# A minibinder for the thioesterase YigI

The target was the medium/long-chain acyl-CoA thioesterase YigI from Alphaproteobacteria.

Target sequence: MVVKEEGPSGFQQLLGYRLTEWTEGQAVLELDMDHKHTNRAGVLHGGVLATLIDTACGFAATFCPLPGRVRRVVTLSLTTNFTGQARHGTLRAVAKKTGGGSRIVFCQADVVDEHGKLIASGQGSFRYRSGSEHPEGVAL

Starting binder sequence: VSDEDLTPDERLEARLLARIFRDILNGEENGEGYGMIPYEDLTPDEQAAYREVRAAREERDPDDEEGIEDAAYEIAADYIAAQ

A model of the two together, with the target as the first chain:
């Protein structure tokens, strides 16, 4: 079980994704699709995919297991390639830190369906907020 | 410092930092939208580098956007290379 003391953002509450794996430089989000996630054709909305990629990358960059501590980033750029369609089921966004320096880091993520089919892939650049570049983060 | 002295990751960092600097400059001059990183979120050393960008801007024609973009990148690249 992944426990994070900081509560979900309003957008996380709206979309319903959850963090299921979280280690240094890696994160996995899961999302159970519902009708609110689909476009008029009943296909998973590209904006939901972009959100999953952005957020999974952010978690991969900000691993902080210390009680009462958090790390925060701001997204500087995000590129998403939409390579498949999904209509139902559970999505997994799998992200990893791929490079960078002390203040700006790079991450990559893939979104797959329950069968392992690639639905989207993407990469992003993120800047640590002050203090978050350190593994101990800042006080919550 | 030439681009050959930076790794691919460092060059991307420099481009992103240069964009942060230009966004802050644009916000100061125009009051229009700029990026997500305000001047106050820069480290002291980054603030010093930003002030070099501002100084370079003051010496140039207001319409010389390519010149300012080049100066911001060179200053950011020098900063990244010194890290």
């Amino acid at each position: 079980m992944v426990v994070k003391e900081e509560g979900p953002s309003g957008f996380q509450q709206l979309l319903g994704y959850r963090l299921t794996e979280w280690t240094e430089g890696q994160a996995v989000l899961e999302l159970d699709m519902d009708h609110k996630h689909t476009n008029r054709a009943g296909v998973l909305h590209g904006g939901v995919l972009a959100t999953l990629i952005d957020t999974a990358c952010g978690f991969a960059a900000t691993f902080c297991p210390l009680p009462g501590r958090v790390r925060r980033v701001v997204t500087l750029s995000l590129t998403t390639n939409f390579t498949g369609q999904a209509r139902h089921g559970t999505l997994r966004a799998v992200a990893k830190k791929t490079g960078g320096g002390s203040r700006i880091v790079f991450c990559q993520a893939d979104v797959v369906d329950e069968h392992g089919k690639l639905i989207a892939s993407g990469q992003g650049s993120f800047r640590y907020r002050s203090g978050s570049e350190h593994p101990e983060g800042v006080a919550l | 410092v030439s681009d050959e002295d930076l790794t691919p990751d460092e060059r991307l960092e420099a481009r992103l930092l240069a964009r942060i600097f230009r966004d802050i400059l644009n916000g100061e001059e125009n009051g229009e939208g700029y990026g997500m990183i305000p001047y106050e979120d820069l480290t002291p050393d980054e603030q010093a580098a930003y002030r070099e960008v501002r100084a370079a801007r003051e010496e140039r024609d207001p319409d010389d956007e390519e010149g300012i973009e080049d100066a911001a990148y060179e200053i950011a690249a020098d900063y990244i290379a010194a890290q």

Every structure and binding outcome described here was predicted by computation, not measured.

## The binder's loop and the target's arginines

The first mutant changed binder leucine 42, which grazed target Arg127, to valine. It was predicted to bind far worse than the starting design, which remained the baseline. The mutant could not be placed reliably on the target, a loss that so faint a contact did not explain.

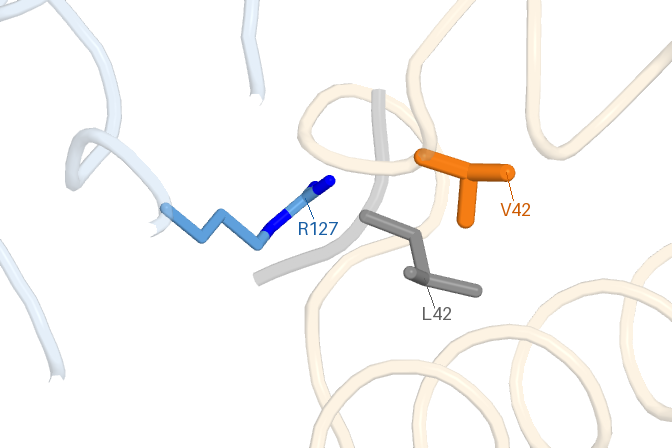
Leucine 42 to valine near target Arg127, overlaid on the earlier pose, with the old side chain gray, the new one orange and the target blue. Throughout, dashed lines are the polar contacts of just the one model drawn; the description keeps to bonds found in a majority of the models.

Threonine 43, in light contact with target Arg103 and Arg127, was changed to aspartate. Predicted affinity increased, and this mutant became the baseline. Binder Asp43 and Glu46 each gained a salt bridge to Arg103, which probably outweighed the repulsion between Asp43 and nearby target Glu133.

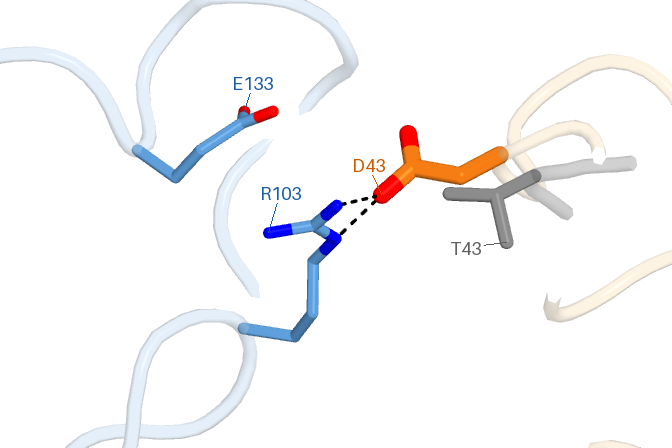
Threonine 43 to aspartate, with target Arg103 and Glu133.

## The first helix and the target's strands

Binder leucine 16, which rested against target Leu76, Ile104 and Phe106, was changed to alanine. The mutant came out behind in the prediction and was dropped. Its placement was uncertain, plausibly because a methyl group could not span this hydrophobic patch.

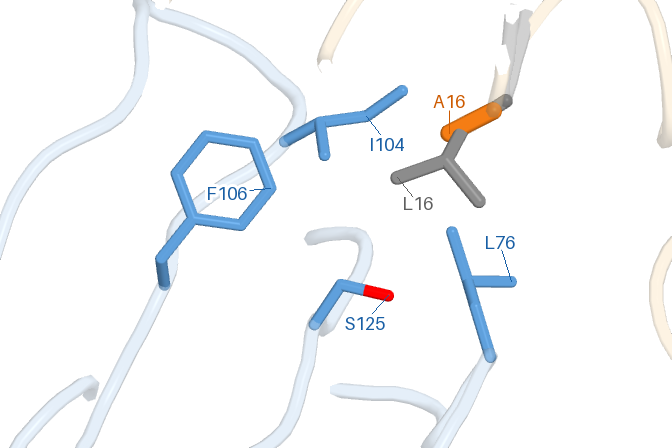
Leucine 16 to alanine, with target Leu76, Ile104 and Phe106.

Leucine 12 to glutamine replaced a side chain lying against target Phe106. Predicted binding was essentially unchanged, and the baseline stood. Glutamine kept the contact, suggesting that its methylene groups could stand in for leucine beside the ring.

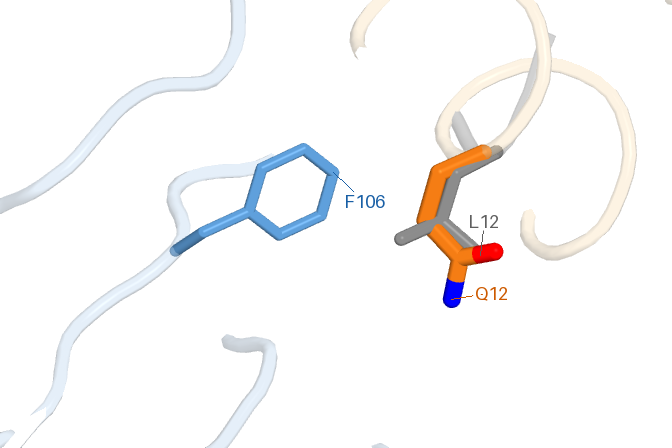
Leucine 12 to glutamine beside target Phe106.

Leucine 17, which only brushed target Ile104 and Arg127, was changed to tyrosine. The mutation was predicted to boost binding and was kept. Tyr17 settled against Ile104, its longer aromatic side chain apparently closing a gap that leucine had left.

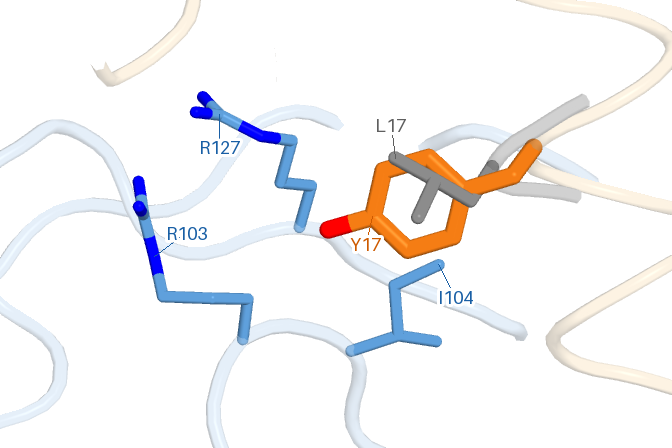
Leucine 17 to tyrosine, with target Arg103, Ile104 and Arg127.

Leucine 16 to alanine was tried again on this baseline, where the leucine still touched target Leu76, Ile104 and Phe106. Predicted affinity decreased, so leucine stayed. Ala16 reached only Ile104, and binder Asp9 left Phe106, although binder Glu13 gained contact with target Gly100. Reduced hydrophobic burial was the likely cost.

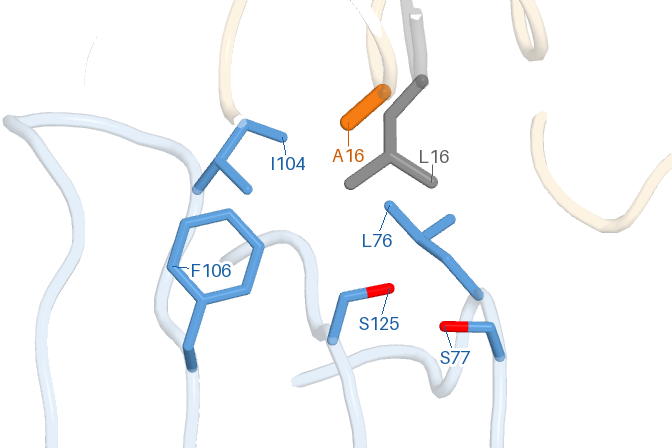
Leucine 16 to alanine amid target Leu76, Ile104 and Phe106.

## Around target Leu76

Isoleucine 37 to valine shortened a binder loop residue nestled against target Val74, Leu76 and Arg127. The mutant fell far behind in the prediction and was discarded. No dependable binding mode emerged, which suggested a fit sensitive to the loss of a single carbon.

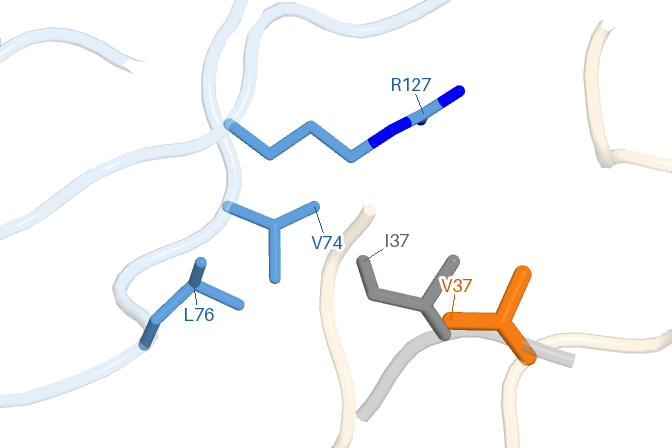
Isoleucine 37 to valine, overlaid on the earlier pose, with target Val74, Leu76 and Arg127.

Binder arginine 19, which had no consistent partner on the target, was changed to tryptophan. This was predicted to diminish binding greatly and was not kept. The binder's position became uncertain, for reasons the contacts did not reveal.

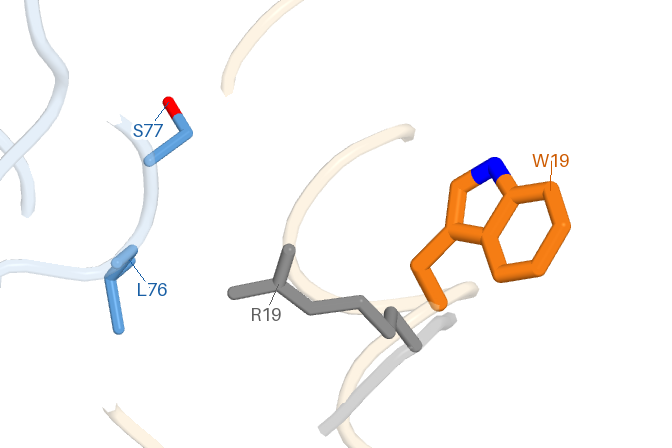
Arginine 19 to tryptophan near target Leu76 and Ser77.

Arginine 19 to serine put a small polar group at the same site. Predicted affinity fell steeply, and arginine stayed. Again no convincing complex formed. Since large and small replacements fared alike, losing arginine's charge or reach was a likelier cause than crowding.

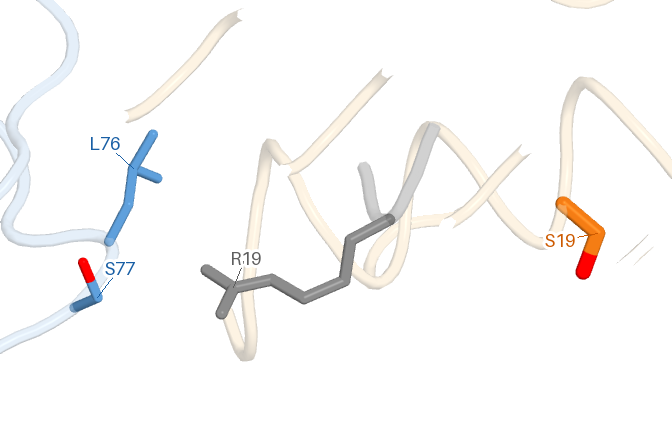
Arginine 19 to serine, overlaid on the earlier pose, near target Leu76 and Ser77.

## From target Phe106 to Arg127

One mutant combined leucine 12 to serine, leucine 16 to isoleucine and glutamate 46 to arginine. On the target, both leucines had touched Phe106, the second also Leu76 and Ile104, while the glutamate paired with Arg103 and Arg127. The mutant was predicted to bind far worse and was set aside. It had no well-defined placement. Charge reversal beside two arginines was a plausible cause, though not an isolated one.

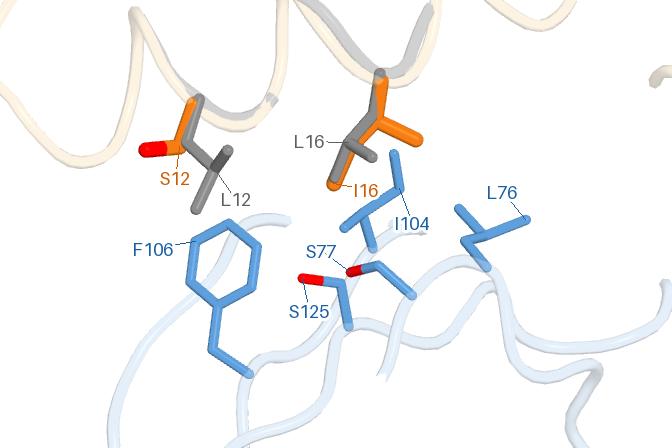
Leucine 16 to isoleucine and leucine 12 to serine, overlaid on the earlier pose, with target Leu76, Ile104 and Phe106.

Aspartate 9 to asparagine came with aspartate 41 to methionine and leucine 42 to tyrosine. Asp9 had touched target Phe106, while Asp41 made a backbone hydrogen bond to target Arg127, which Leu42 skimmed. Predicted affinity decreased sharply, leaving the baseline in place. The complex was too uncertain to trace the loss to any one mutation.

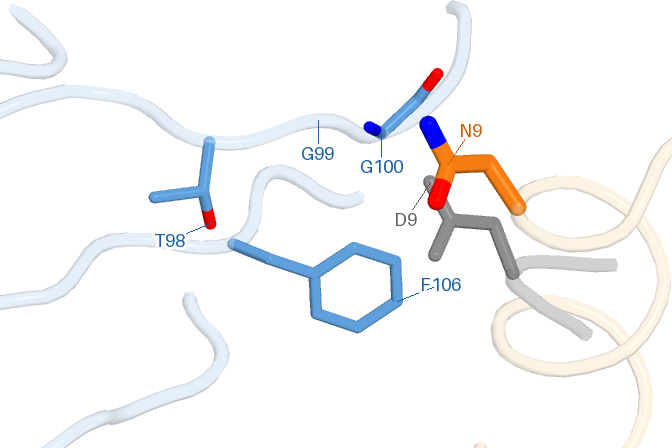
Aspartate 9 to asparagine, with target Gly99, Gly100 and Phe106.

Glutamate 13 to methionine, leucine 16 to alanine and aspartate 41 to glutamate were made together. Glu13 had hydrogen-bonded to the backbone of target Gly101 and touched target Ile104 and Phe106; Leu16 covered its hydrophobic patch, and Asp41 bonded to target Arg127. The combination came out far behind in the prediction and was dropped.

Met13 lay against target Gly100, Ile104 and Phe106 without the hydrogen bond, and Ala16 retained only Ile104. Glu41 kept the backbone bond and added a salt bridge to target Arg129, apparently too little compensation.

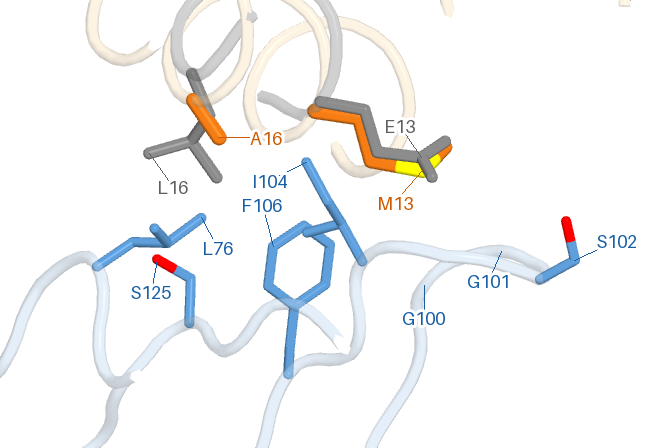
Glutamate 13 to methionine and leucine 16 to alanine, with target Leu76, Gly101, Ile104 and Phe106.

Leucine 12 to isoleucine, glutamate 13 to serine and glutamate 46 to threonine altered residues that together engaged target Gly101, Ile104, Phe106, Arg103 and Arg127. They were predicted to diminish binding severely, and none was retained. No reliable arrangement was found, perhaps because the shorter, neutral side chains could not replace the glutamates' hydrogen bond and salt bridges.

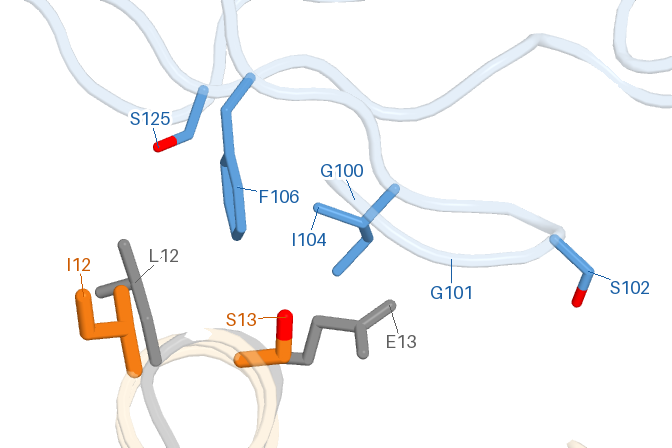
Glutamate 13 to serine and leucine 12 to isoleucine, overlaid on the earlier pose, with target Gly101, Ile104 and Phe106.

Another mutant joined aspartate 9 to asparagine with arginine 11 to glutamine and aspartate 41 to glutamate. The aspartates had contacted target Phe106 and Arg127, respectively, and Arg11 had no regular partner. It was predicted to bind worse and was not adopted. Both contacts survived, Gln11 stayed free, and Glu41 again paired with target Arg129, so the contacts left the decline unexplained.

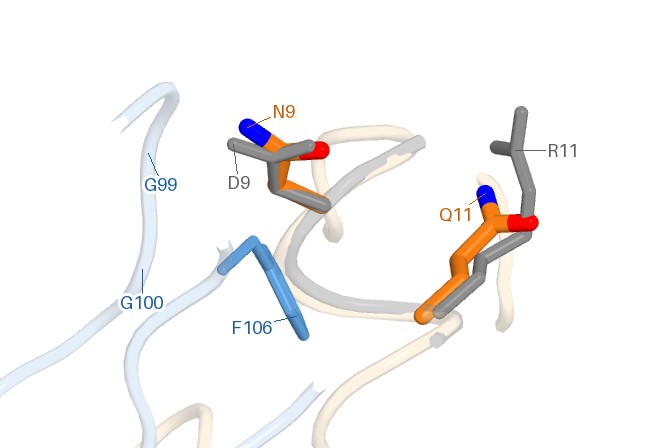
Aspartate 9 to asparagine and arginine 11 to glutamine, with target Gly99, Gly100 and Phe106.

## Target Val74 and the binder's C-terminal end

Binder methionine 36, which leaned on target Val74, was changed to phenylalanine. Predicted affinity decreased greatly, and the baseline held. The binding mode was unresolved; a bulky, rigid ring may have been hard to accommodate there.

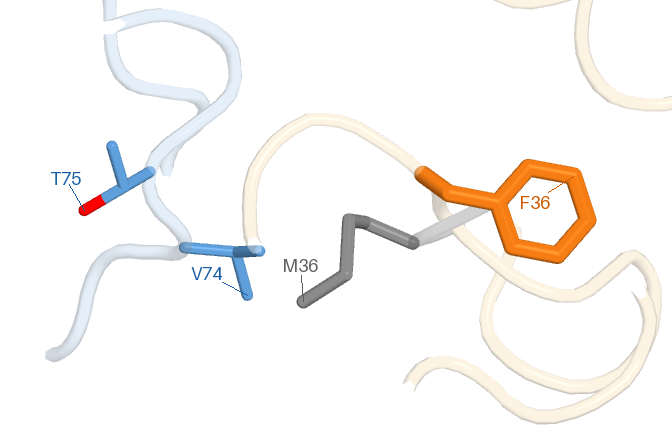
Methionine 36 to phenylalanine beside target Val74 and Thr75.

Leucine 12 to glutamine returned alongside methionine 36 to proline and tyrosine 79 to phenylalanine. Leu12 had touched target Phe106 and Met36 target Val74, while Tyr79, in the third helix, made no lasting contact. This mutant came out ahead in the prediction and became the baseline.

Gln12 and Pro36 kept those contacts, and Phe79 grazed target Arg103. Binder Glu46 now also lay against Arg103, binder Gln83 hydrogen-bonded to it, and binder Asp43 paired with target Arg127, although Leu16 lost target Ile104. The richer polar network may have explained the gain. Gln12 alone had earlier been neutral, but neither other mutation was tested separately.

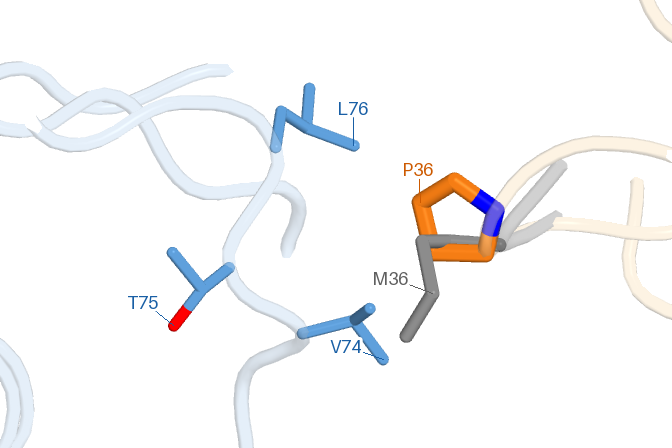
Methionine 36 to proline, with target Val74, Thr75 and Leu76.

Leucine 16 to tryptophan, isoleucine 37 to tyrosine and glutamine 83 to aspartate followed. On the target, the leucine had touched Leu76 and Phe106, the isoleucine Leu76 and Arg127, and the glutamine Arg103. The mutant was predicted to bind far worse and was rejected. It lacked a credible placement, possibly because two large rings crowded Leu76, although the three effects could not be separated.

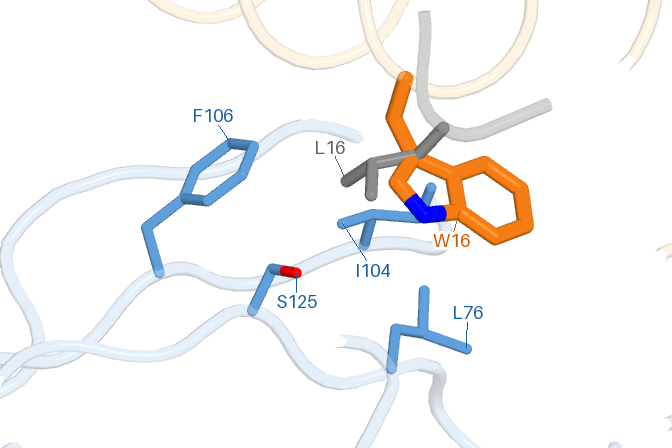
Leucine 16 to tryptophan, with target Leu76, Ile104 and Phe106.

## The periphery of the interface

Binder aspartate 3, with no stable hold on the target, was changed to tyrosine. Predicted affinity dropped steeply, so aspartate was retained. Tyr3 was equally unengaged, yet binder Asp9 lost target Phe106 and a hydrogen bond to the target's Gly100 backbone, and binder Asp43 lost one to target Ser130. Binder Leu16 and Pro36 gained contacts with target Ile104 and Leu76, respectively. The effect appeared to be indirect.

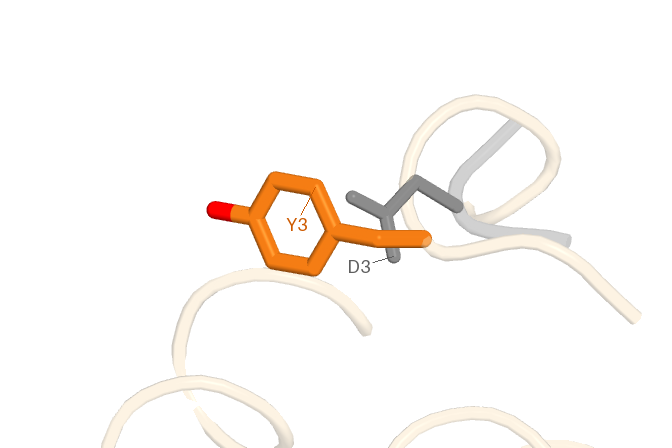
Aspartate 3 to tyrosine, with no target residue close enough to draw.

Glycine 33 to serine, arginine 51 to glutamate and isoleucine 75 to valine changed three binder residues without persistent target contacts. Together they were predicted to boost binding and were kept. None of the new residues engaged the target consistently, and binder Glu13 lost its hydrogen bond to target Gly101, so the contacts did not account for the gain. Added negative charge might have suited the arginine-rich site.

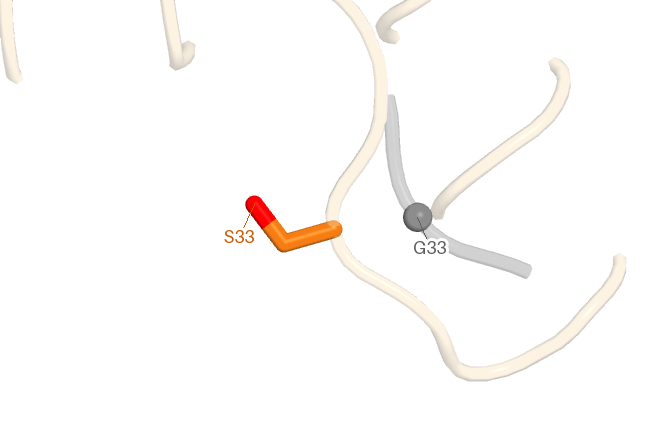
Glycine 33 to serine, with no target residue close enough to draw.

## The interface as a whole

That mutant was the best overall, predicted to bind far better than the starting design through a confidently modelled interface. It carried the new residues Gln12, Tyr17, Ser33, Pro36, Asp43, Glu51, Val75 and Phe79.

Final binder sequence: VSDEDLTPDERQEARLYARIFRDILNGEENGESYGPIPYEDLDPDEQAAYEEVRAAREERDPDDEEGIEDAAYEVAADFIAAQ

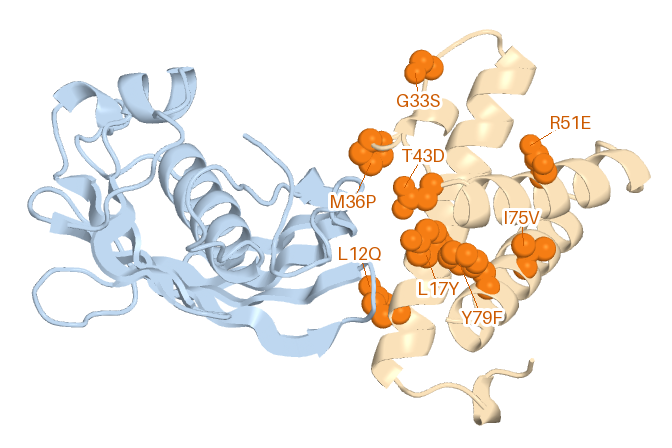
The final complex, with the target pale blue, the binder pale orange and side chains that differ from the start as orange spheres.

The predictions favored closely fitted hydrophobic side chains over the target's strands: binder Leu16 against target Leu76 and Phe106, Tyr17 against target Ile104, and Ile37 against target Val74, Leu76 and Arg127. Binder Ile20, never varied, also covered Leu76. Position 12 accepted leucine or glutamine, and position 36 methionine or, in combination, proline.

They also favored acidic residues at binder positions 43 and 46, facing target Arg103 and Arg127, with further polar contacts from binder Asp41, Asp45 and Gln83. In the final model, binder Asp9 and Arg19 hydrogen-bonded to the target backbone at Gly100 and Leu76, respectively, a possible reason for the sensitivity of position 19.

The predictions disfavored shrinking binder Leu16 or Ile37, placing phenylalanine at 36 or tyrosine at 3, and either replacement of Arg19. Combinations that removed Glu13 or Glu46, or put large rings at 16 and 37, also fared poorly, and an extra salt bridge to target Arg129 did not rescue either mutant that formed it.